User: The target is an archaeal SET domain-containing protein.

Target sequence: MFKDIEIKKSGRTGFGAYAKKGFKKGILILRIIPGRIVHRKDAKHITPKSERWDNYDADHFYFMGDPEYYINHSCDPNVYVKNMKIYAMKDIKKGQEIFFDYSINAVKFDYPIHNTNFSWKIKCKCNSDGCRKVVEGDFFRLPKEIQKKYIPFLDNWFKKKFKNKLRNM

Starting nanobody, numbered sequentially: EVQLVESGGGLVQPGGSLRLSCTASGMTFRSYDMGWYRQAPGNQRELAATISWRRIEYYADSVKGRFTISRDKNTVYLQMNSLKPEDTAVYYCHLSAQLTPTGYREYWGQGTQVTVSS

Predicted structure:
């Protein structure tokens, strides 16, 4: 039961997560209660079956539940994840769909799904002014100004794991 | 009950193209992934490509760059370009959903033959 978020039909992907009240920029919206947690060494036994798995930390994946599993991608996102918590990235009005940018905290070939050479992409139809059209889920392949914009929203495990790449920005 | 109706298989020369389609009906759950597996004679069924309800695309290494998966609601398409004899197989439409860590559901089509030969 997620008091302030509802899952309902979205024209983009079939379903989405929507705000049931307004949120001010920076406010905590939801604490993610992780499902099963799996070490990345064991991931090949679990993750090929679905994309319900996301990074728990640098070395573990967790099973996503509601509503986090239903949060869609936008190139103009309004929420971000840090330390298993979802925060408002900007002011959000009641009834507004909430969106991650799936490239935040993501690096190609470091995903919890499929084989060692796996990467994913999405043909984005978010229609924001800065829509990247194709999203490949790699923070470091974003335009540099977008990377700099997103630094405050990176998760602590991501900043620790990719410290050297972030230093060269 | 979930039903998967496939079409688009056939015989094609090496280097040719085919487009498979599959339409799903009867789902009682909100989100599901669709894709294509293939099975050559004497081999195990293997993943070719999947696309999630969020339209995230996944490809086997053997088809990457040559096959393109796409989706319009409950219909999935597989565009197969630059076909090779090793792509010869029965292609099965696949639909799946994982509702809990152990609550995995999957459904299969009847299969459609793709043959690539001179």

The structures and binding effects discussed here, however plausible, are computed rather than measured.

The binder's R54, in CDR2, forms a salt bridge with target E51, and both packs against and hydrogen-bonds to target Y69 and Y102. Is R54M harmful or helpful?

Advisor: Harmful, the prediction suggests, so the starting design remains the running best. The mutant has no reliable modelled pose. Methionine is long, but probably cannot replace arginine's charge and hydrogen bonds.

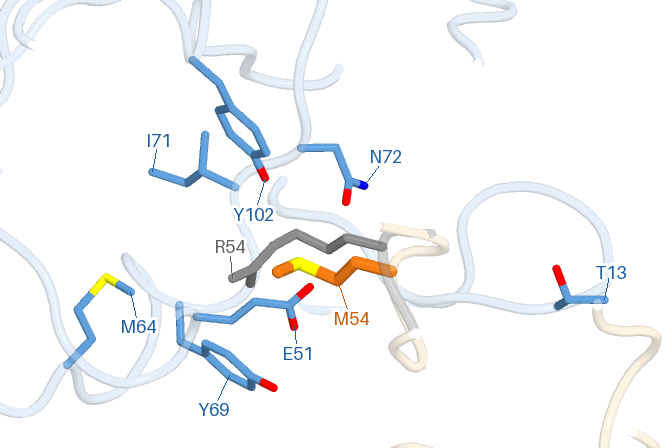
R54M near target E51, Y69 and Y102, with the old side chain gray, the new one orange and target residues blue. The close-ups each come from a single predicted structure, whose polar contacts are dashed; only those that persist from model to model count as bonds in the text.

User: R30, in CDR1, rests on target F15 and pairs with target D66. If R30P were made, would binding suffer?

Advisor: No, it is predicted to hold steady, and R30 stays. Proline keeps the F15 contact without the salt bridge, which therefore seems dispensable.

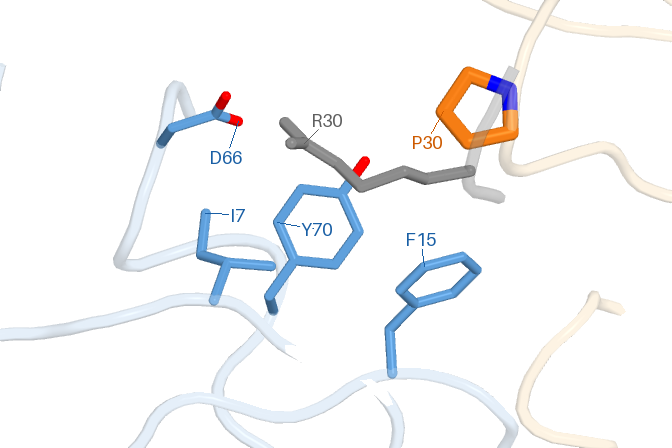
R30P beside target F15 and D66.

User: D33, also in CDR1, sits near the like-charged target E51. How would you characterise the impact of D33E on the bound state?

Advisor: The modelled bound state is stabilised, and this mutant becomes the running best. Glutamate still faces E51 with the same charge, so the contacts leave the gain unexplained.

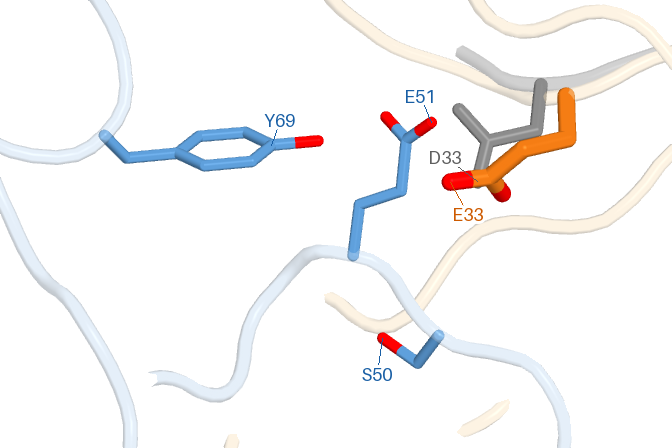
D33E beside target S50 and E51.

User: Y104, in CDR3, has no consistent target contact in the running best. Is Y104F expected to increase affinity?

Advisor: No; no real change is expected, and Y104 stays. Phenylalanine lies against target K49, but neither that contact nor the missing hydroxyl seems to matter much.

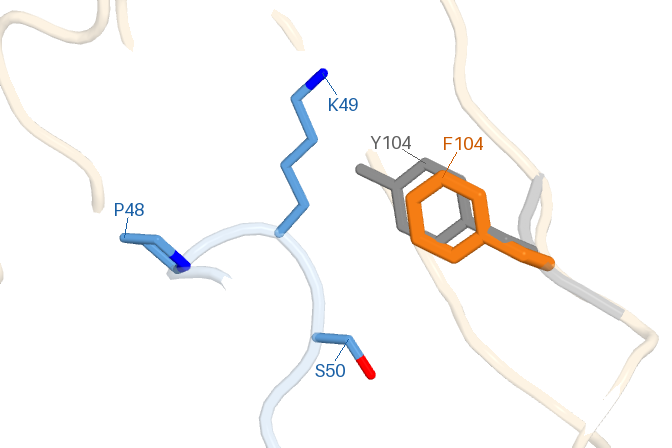
Y104F near target K49.

User: S31, in CDR1, leans on target Y69. Is S31G harmful or helpful?

Advisor: Neither, by prediction, so serine is kept. Glycine only grazes Y69, suggesting that this small contact contributes little.

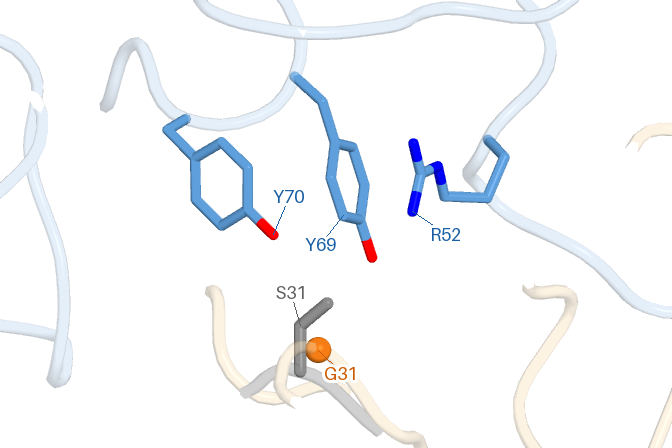
S31G near target Y69 and Y70.

User: The binder's E33 still lies near the negative target E51. Would binding suffer with E33I?

Advisor: No, predicted binding actually improves, giving a new running best. Isoleucine packs along the target loop at K49, S50 and E51, and binder S96 gains a hydrogen bond to the K49 backbone. Replacing charge repulsion with close packing is the likely benefit.

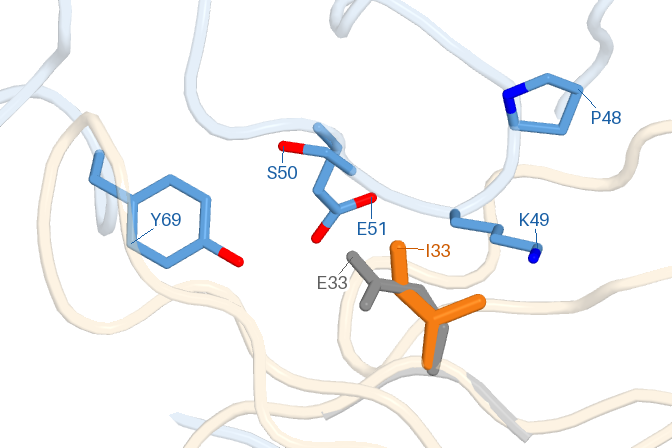
E33I against target K49, S50 and E51.

User: The binder's W53, in CDR2, nestles against target F15, Y69 and Y70 and hydrogen-bonds to target E51 and Y69. What does W53F do to the bound state?

Advisor: The predicted bound state is essentially unaltered, and tryptophan stays. Phenylalanine meets the same three aromatic residues plus target G14. Ring packing probably matters more here than the hydrogen bonds.

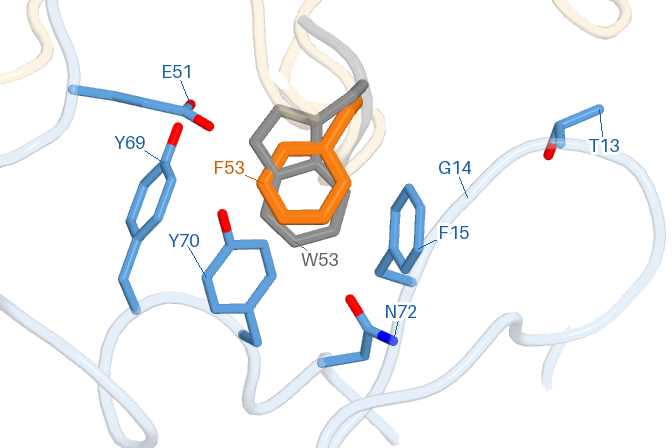
W53F among target F15, Y69 and Y70.

User: I33 lies along target K49, S50 and E51. Should we expect I33F to raise affinity?

Advisor: No; a decrease is expected, so I33 stays. The ring also reaches target P48, but binder W53 and R54 each lose a hydrogen bond to E51. Its bulk may disturb those neighbouring interactions.

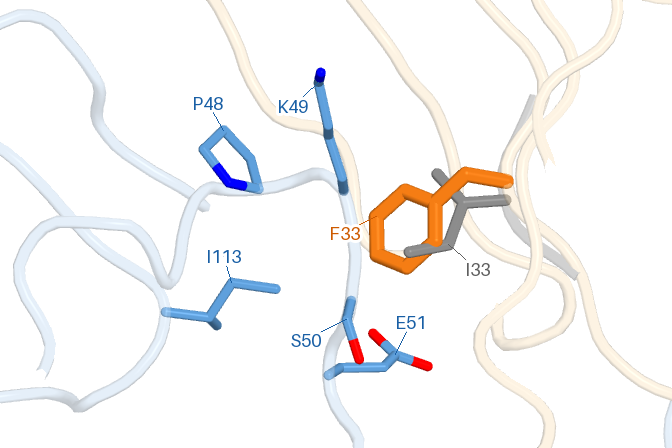
I33F beside target P48, K49, S50 and E51.

User: R55, in CDR2, hydrogen-bonds to target T13 and sits near the positive target K125. Q98, in CDR3, hydrogen-bonds to target S50 and the target's own W53, and packs against S50 and F63. Is R55E+Q98E harmful or helpful?

Advisor: Helpful, according to the prediction, and both mutations enter the running best. E55 forms a salt bridge with K125, while E98 keeps its S50 contacts and pairs with target R52. Binder R54 also gains hydrogen bonds to the backbone of target Y69 and I71. Better charge matching is a plausible reason, though neither mutation can be credited alone.

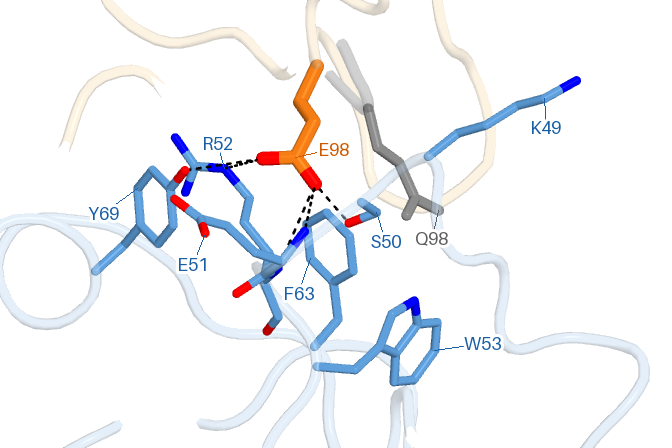
Q98E near target S50, R52 and F63.

User: L99, in CDR3, makes no lasting contact with the target. If L99I were made, would binding suffer?

Advisor: No, it is computed to stay about level, and leucine remains. Isoleucine makes no lasting contact either, which probably explains the tolerance.

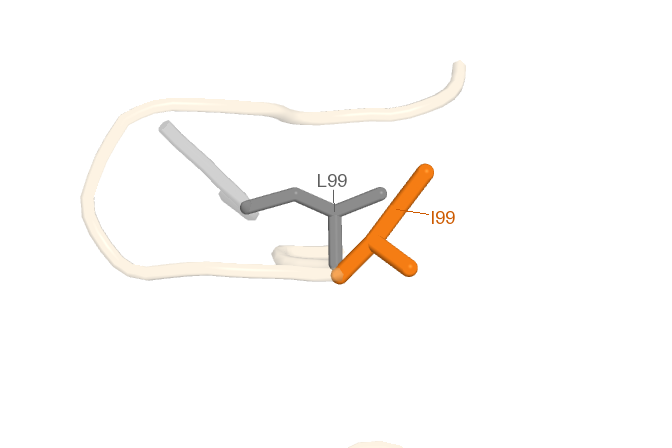
L99I, with no target residue close enough to draw.

User: F29, in CDR1, also has no stable hold on the target. How would you describe the effect of F29S on the bound state?

Advisor: It is stabilised in the prediction, and S29 joins the running best. Serine has no stable contact either, but binder S31 shifts its hydrogen bond from target Y70 to Y69, and binder P101 settles against target R52. The effect may be indirect, through the shape of CDR1.

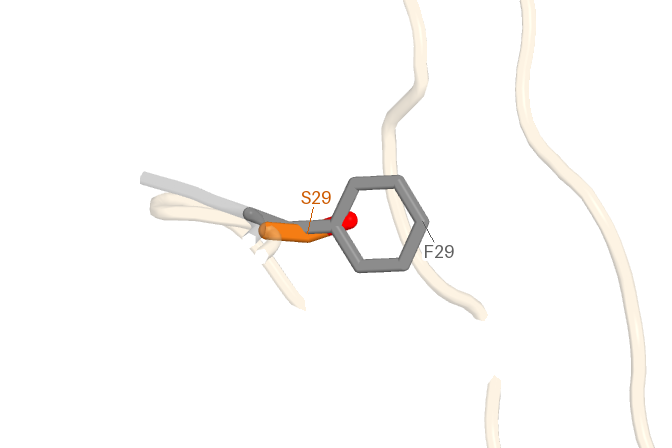
F29S, with no target residue near enough to show.

User: I33 covers target K49 through E51, and E98 pairs with target R52. Is I33V+E98Q expected to increase affinity?

Advisor: No; a large decrease is expected, and neither mutation is kept. Valine packs against K49 alone, while glutamine contacts target S50 and F63 but cannot form the salt bridge. Either loss could be responsible, or both.

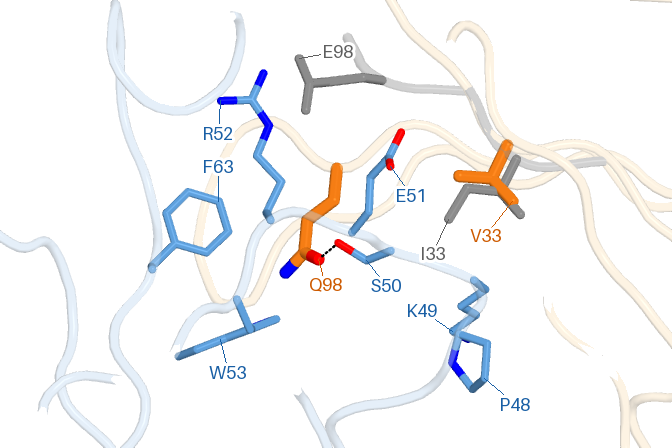
I33V+E98Q near target K49, S50, E51, R52 and F63.

User: Is I33L, at that same contact with target K49 through E51, harmful or helpful?

Advisor: Neither, as modelled, so isoleucine stays. Leucine covers the same three residues, suggesting that size and nonpolar character count for more than exact branching.

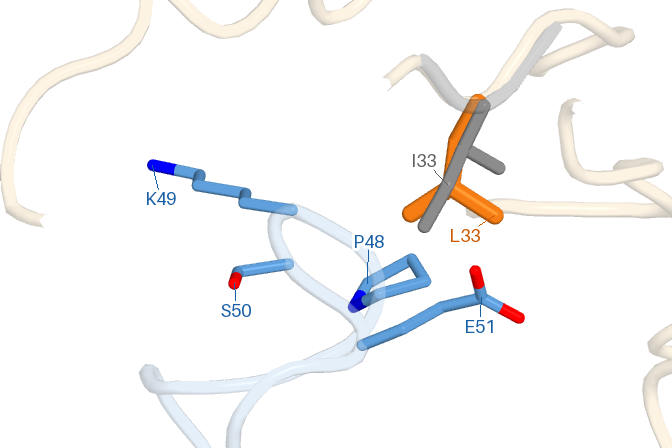
I33L along target K49, S50 and E51.

User: E98 has its salt bridge to target R52. Would binding suffer with E98W?

Advisor: Yes, predicted binding suffers badly, and E98 is retained. Tryptophan contacts target S50 and F63, much as glutamine does, without pairing with R52. That points to the value of the negative charge, although bulk may also hurt.

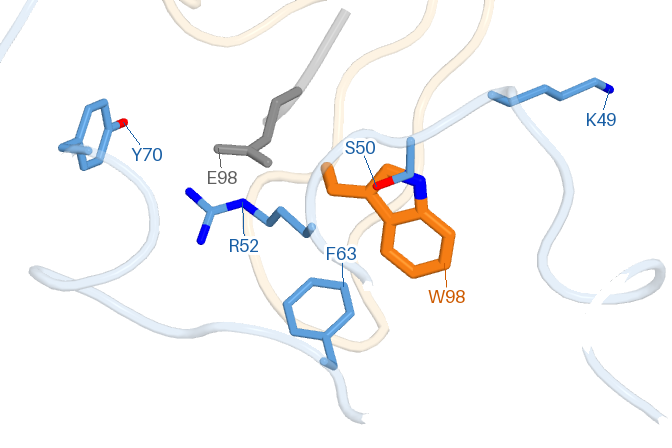
E98W near target S50, R52 and F63.

User: I56, in CDR2, packs against target W120 and I122. P101, in CDR3, rests on target R52 and hydrogen-bonds to it through the backbone. How does I56Y+P101V affect the bound state?

Advisor: The modelled bound state is strongly destabilised, so both mutations are dropped. Tyrosine keeps the old contacts and adds target Y102, while valine only brushes R52 and target F63 through D66. Crowding at 56 or a looser CDR3 without proline could explain it, but the two cannot be separated.

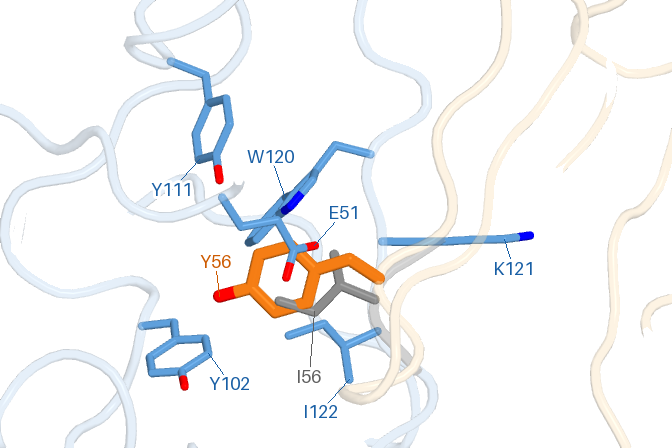
I56Y beside target Y102, W120 and I122.

User: Y58, in CDR2, hydrogen-bonds to target E51 and packs against it and target W120. Is Y58F expected to raise affinity?

Advisor: No; little change is expected, and Y58 stays. Phenylalanine lies against target Y111, I113, H114, F118 and W120. This broader packing may offset the loss of both its own hydrogen bond and binder R54's salt bridge to E51.

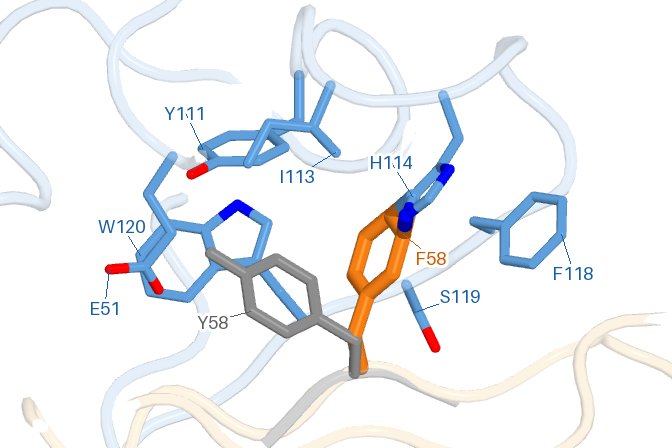
Y58F among target Y111, I113, H114, F118 and W120.

User: Is I33S harmful or helpful, given isoleucine's packing along target K49, S50 and E51?

Advisor: Harmful, by prediction, so I33 remains. Serine only skims target P48 and K49, and is probably too small to fill the space beside this loop.

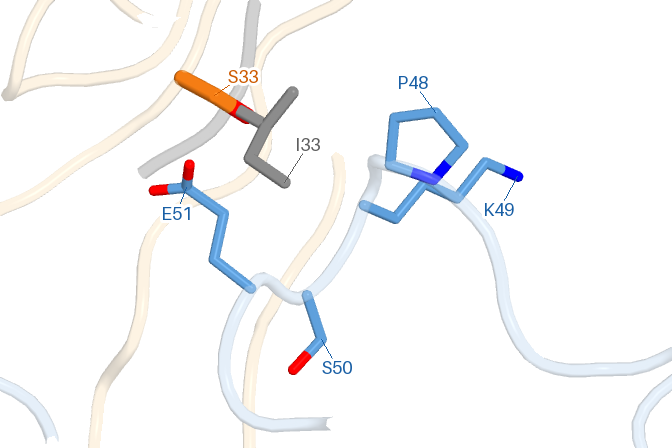
I33S near target P48 and K49.

User: In the running best, R54 pairs with target E51, packs against target Y69, and hydrogen-bonds to target N72, Y102 and the backbone of Y69 and I71. If R54S were made, would binding suffer?

Advisor: Yes, it is predicted to suffer severely, and R54 stays. As with methionine, no dependable pose emerges. Arginine's reach and its whole hydrogen-bond network probably matter, since Y58F is tolerated even without the salt bridge.

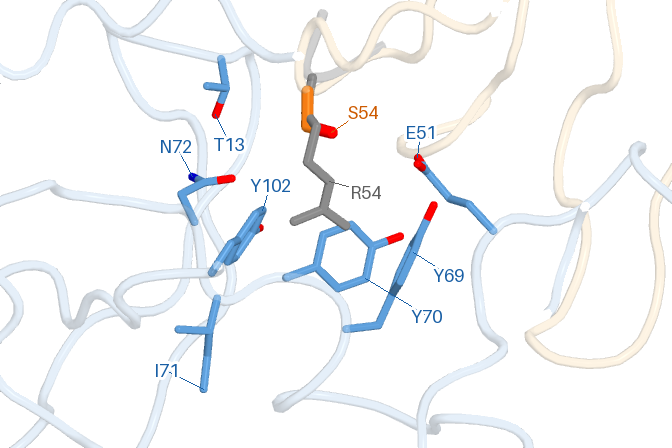
R54S near target E51, Y69, I71, N72 and Y102.

User: Which design is best overall, and what does this target want from a binder?

Advisor: The best carries F29S+D33I+R55E+Q98E, and is predicted to bind far better than the starting design.

Final sequence: EVQLVESGGGLVQPGGSLRLSCTASGMTSRSYIMGWYRQAPGNQRELAATISWREIEYYADSVKGRFTISRDKNTVYLQMNSLKPEDTAVYYCHLSAELTPTGYREYWGQGTQVTVSS

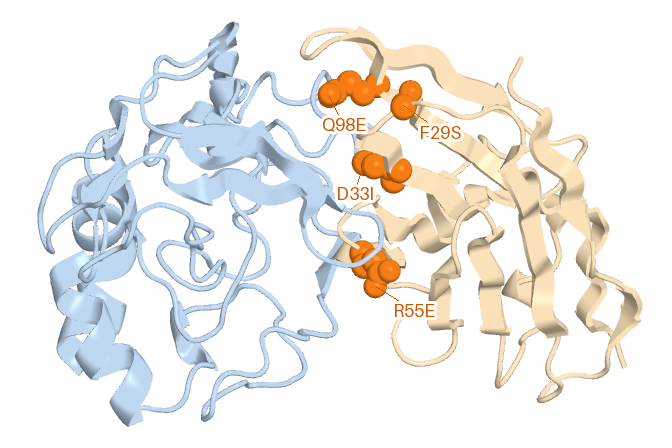
The final complex, with the target pale blue, the binder pale orange and side chains that differ from the start as orange spheres.

The predictions favor arginine at binder position 54, reaching into the polar site around target E51, Y69, I71, N72 and Y102. They favor isoleucine or leucine at 33, against the target's K49 to E51 loop, and glutamate at 98, opposite target R52. Glutamate at 55 suits the area near target K125, though it is never tested alone, and serine is preferred to phenylalanine at 29, apparently indirectly.

Aromatic rings at 53 and 58 sit against the target's aromatic patches around F15 and W120 respectively, and phenylalanine serves about equally well at either. Positions 30, 31, 99 and 104 tolerate the substitutions tried.

The predictions argue against replacing R54, putting an acidic, tiny or bulky aromatic side chain at 33, trading E98 for a neutral residue, or combining I56Y with P101V.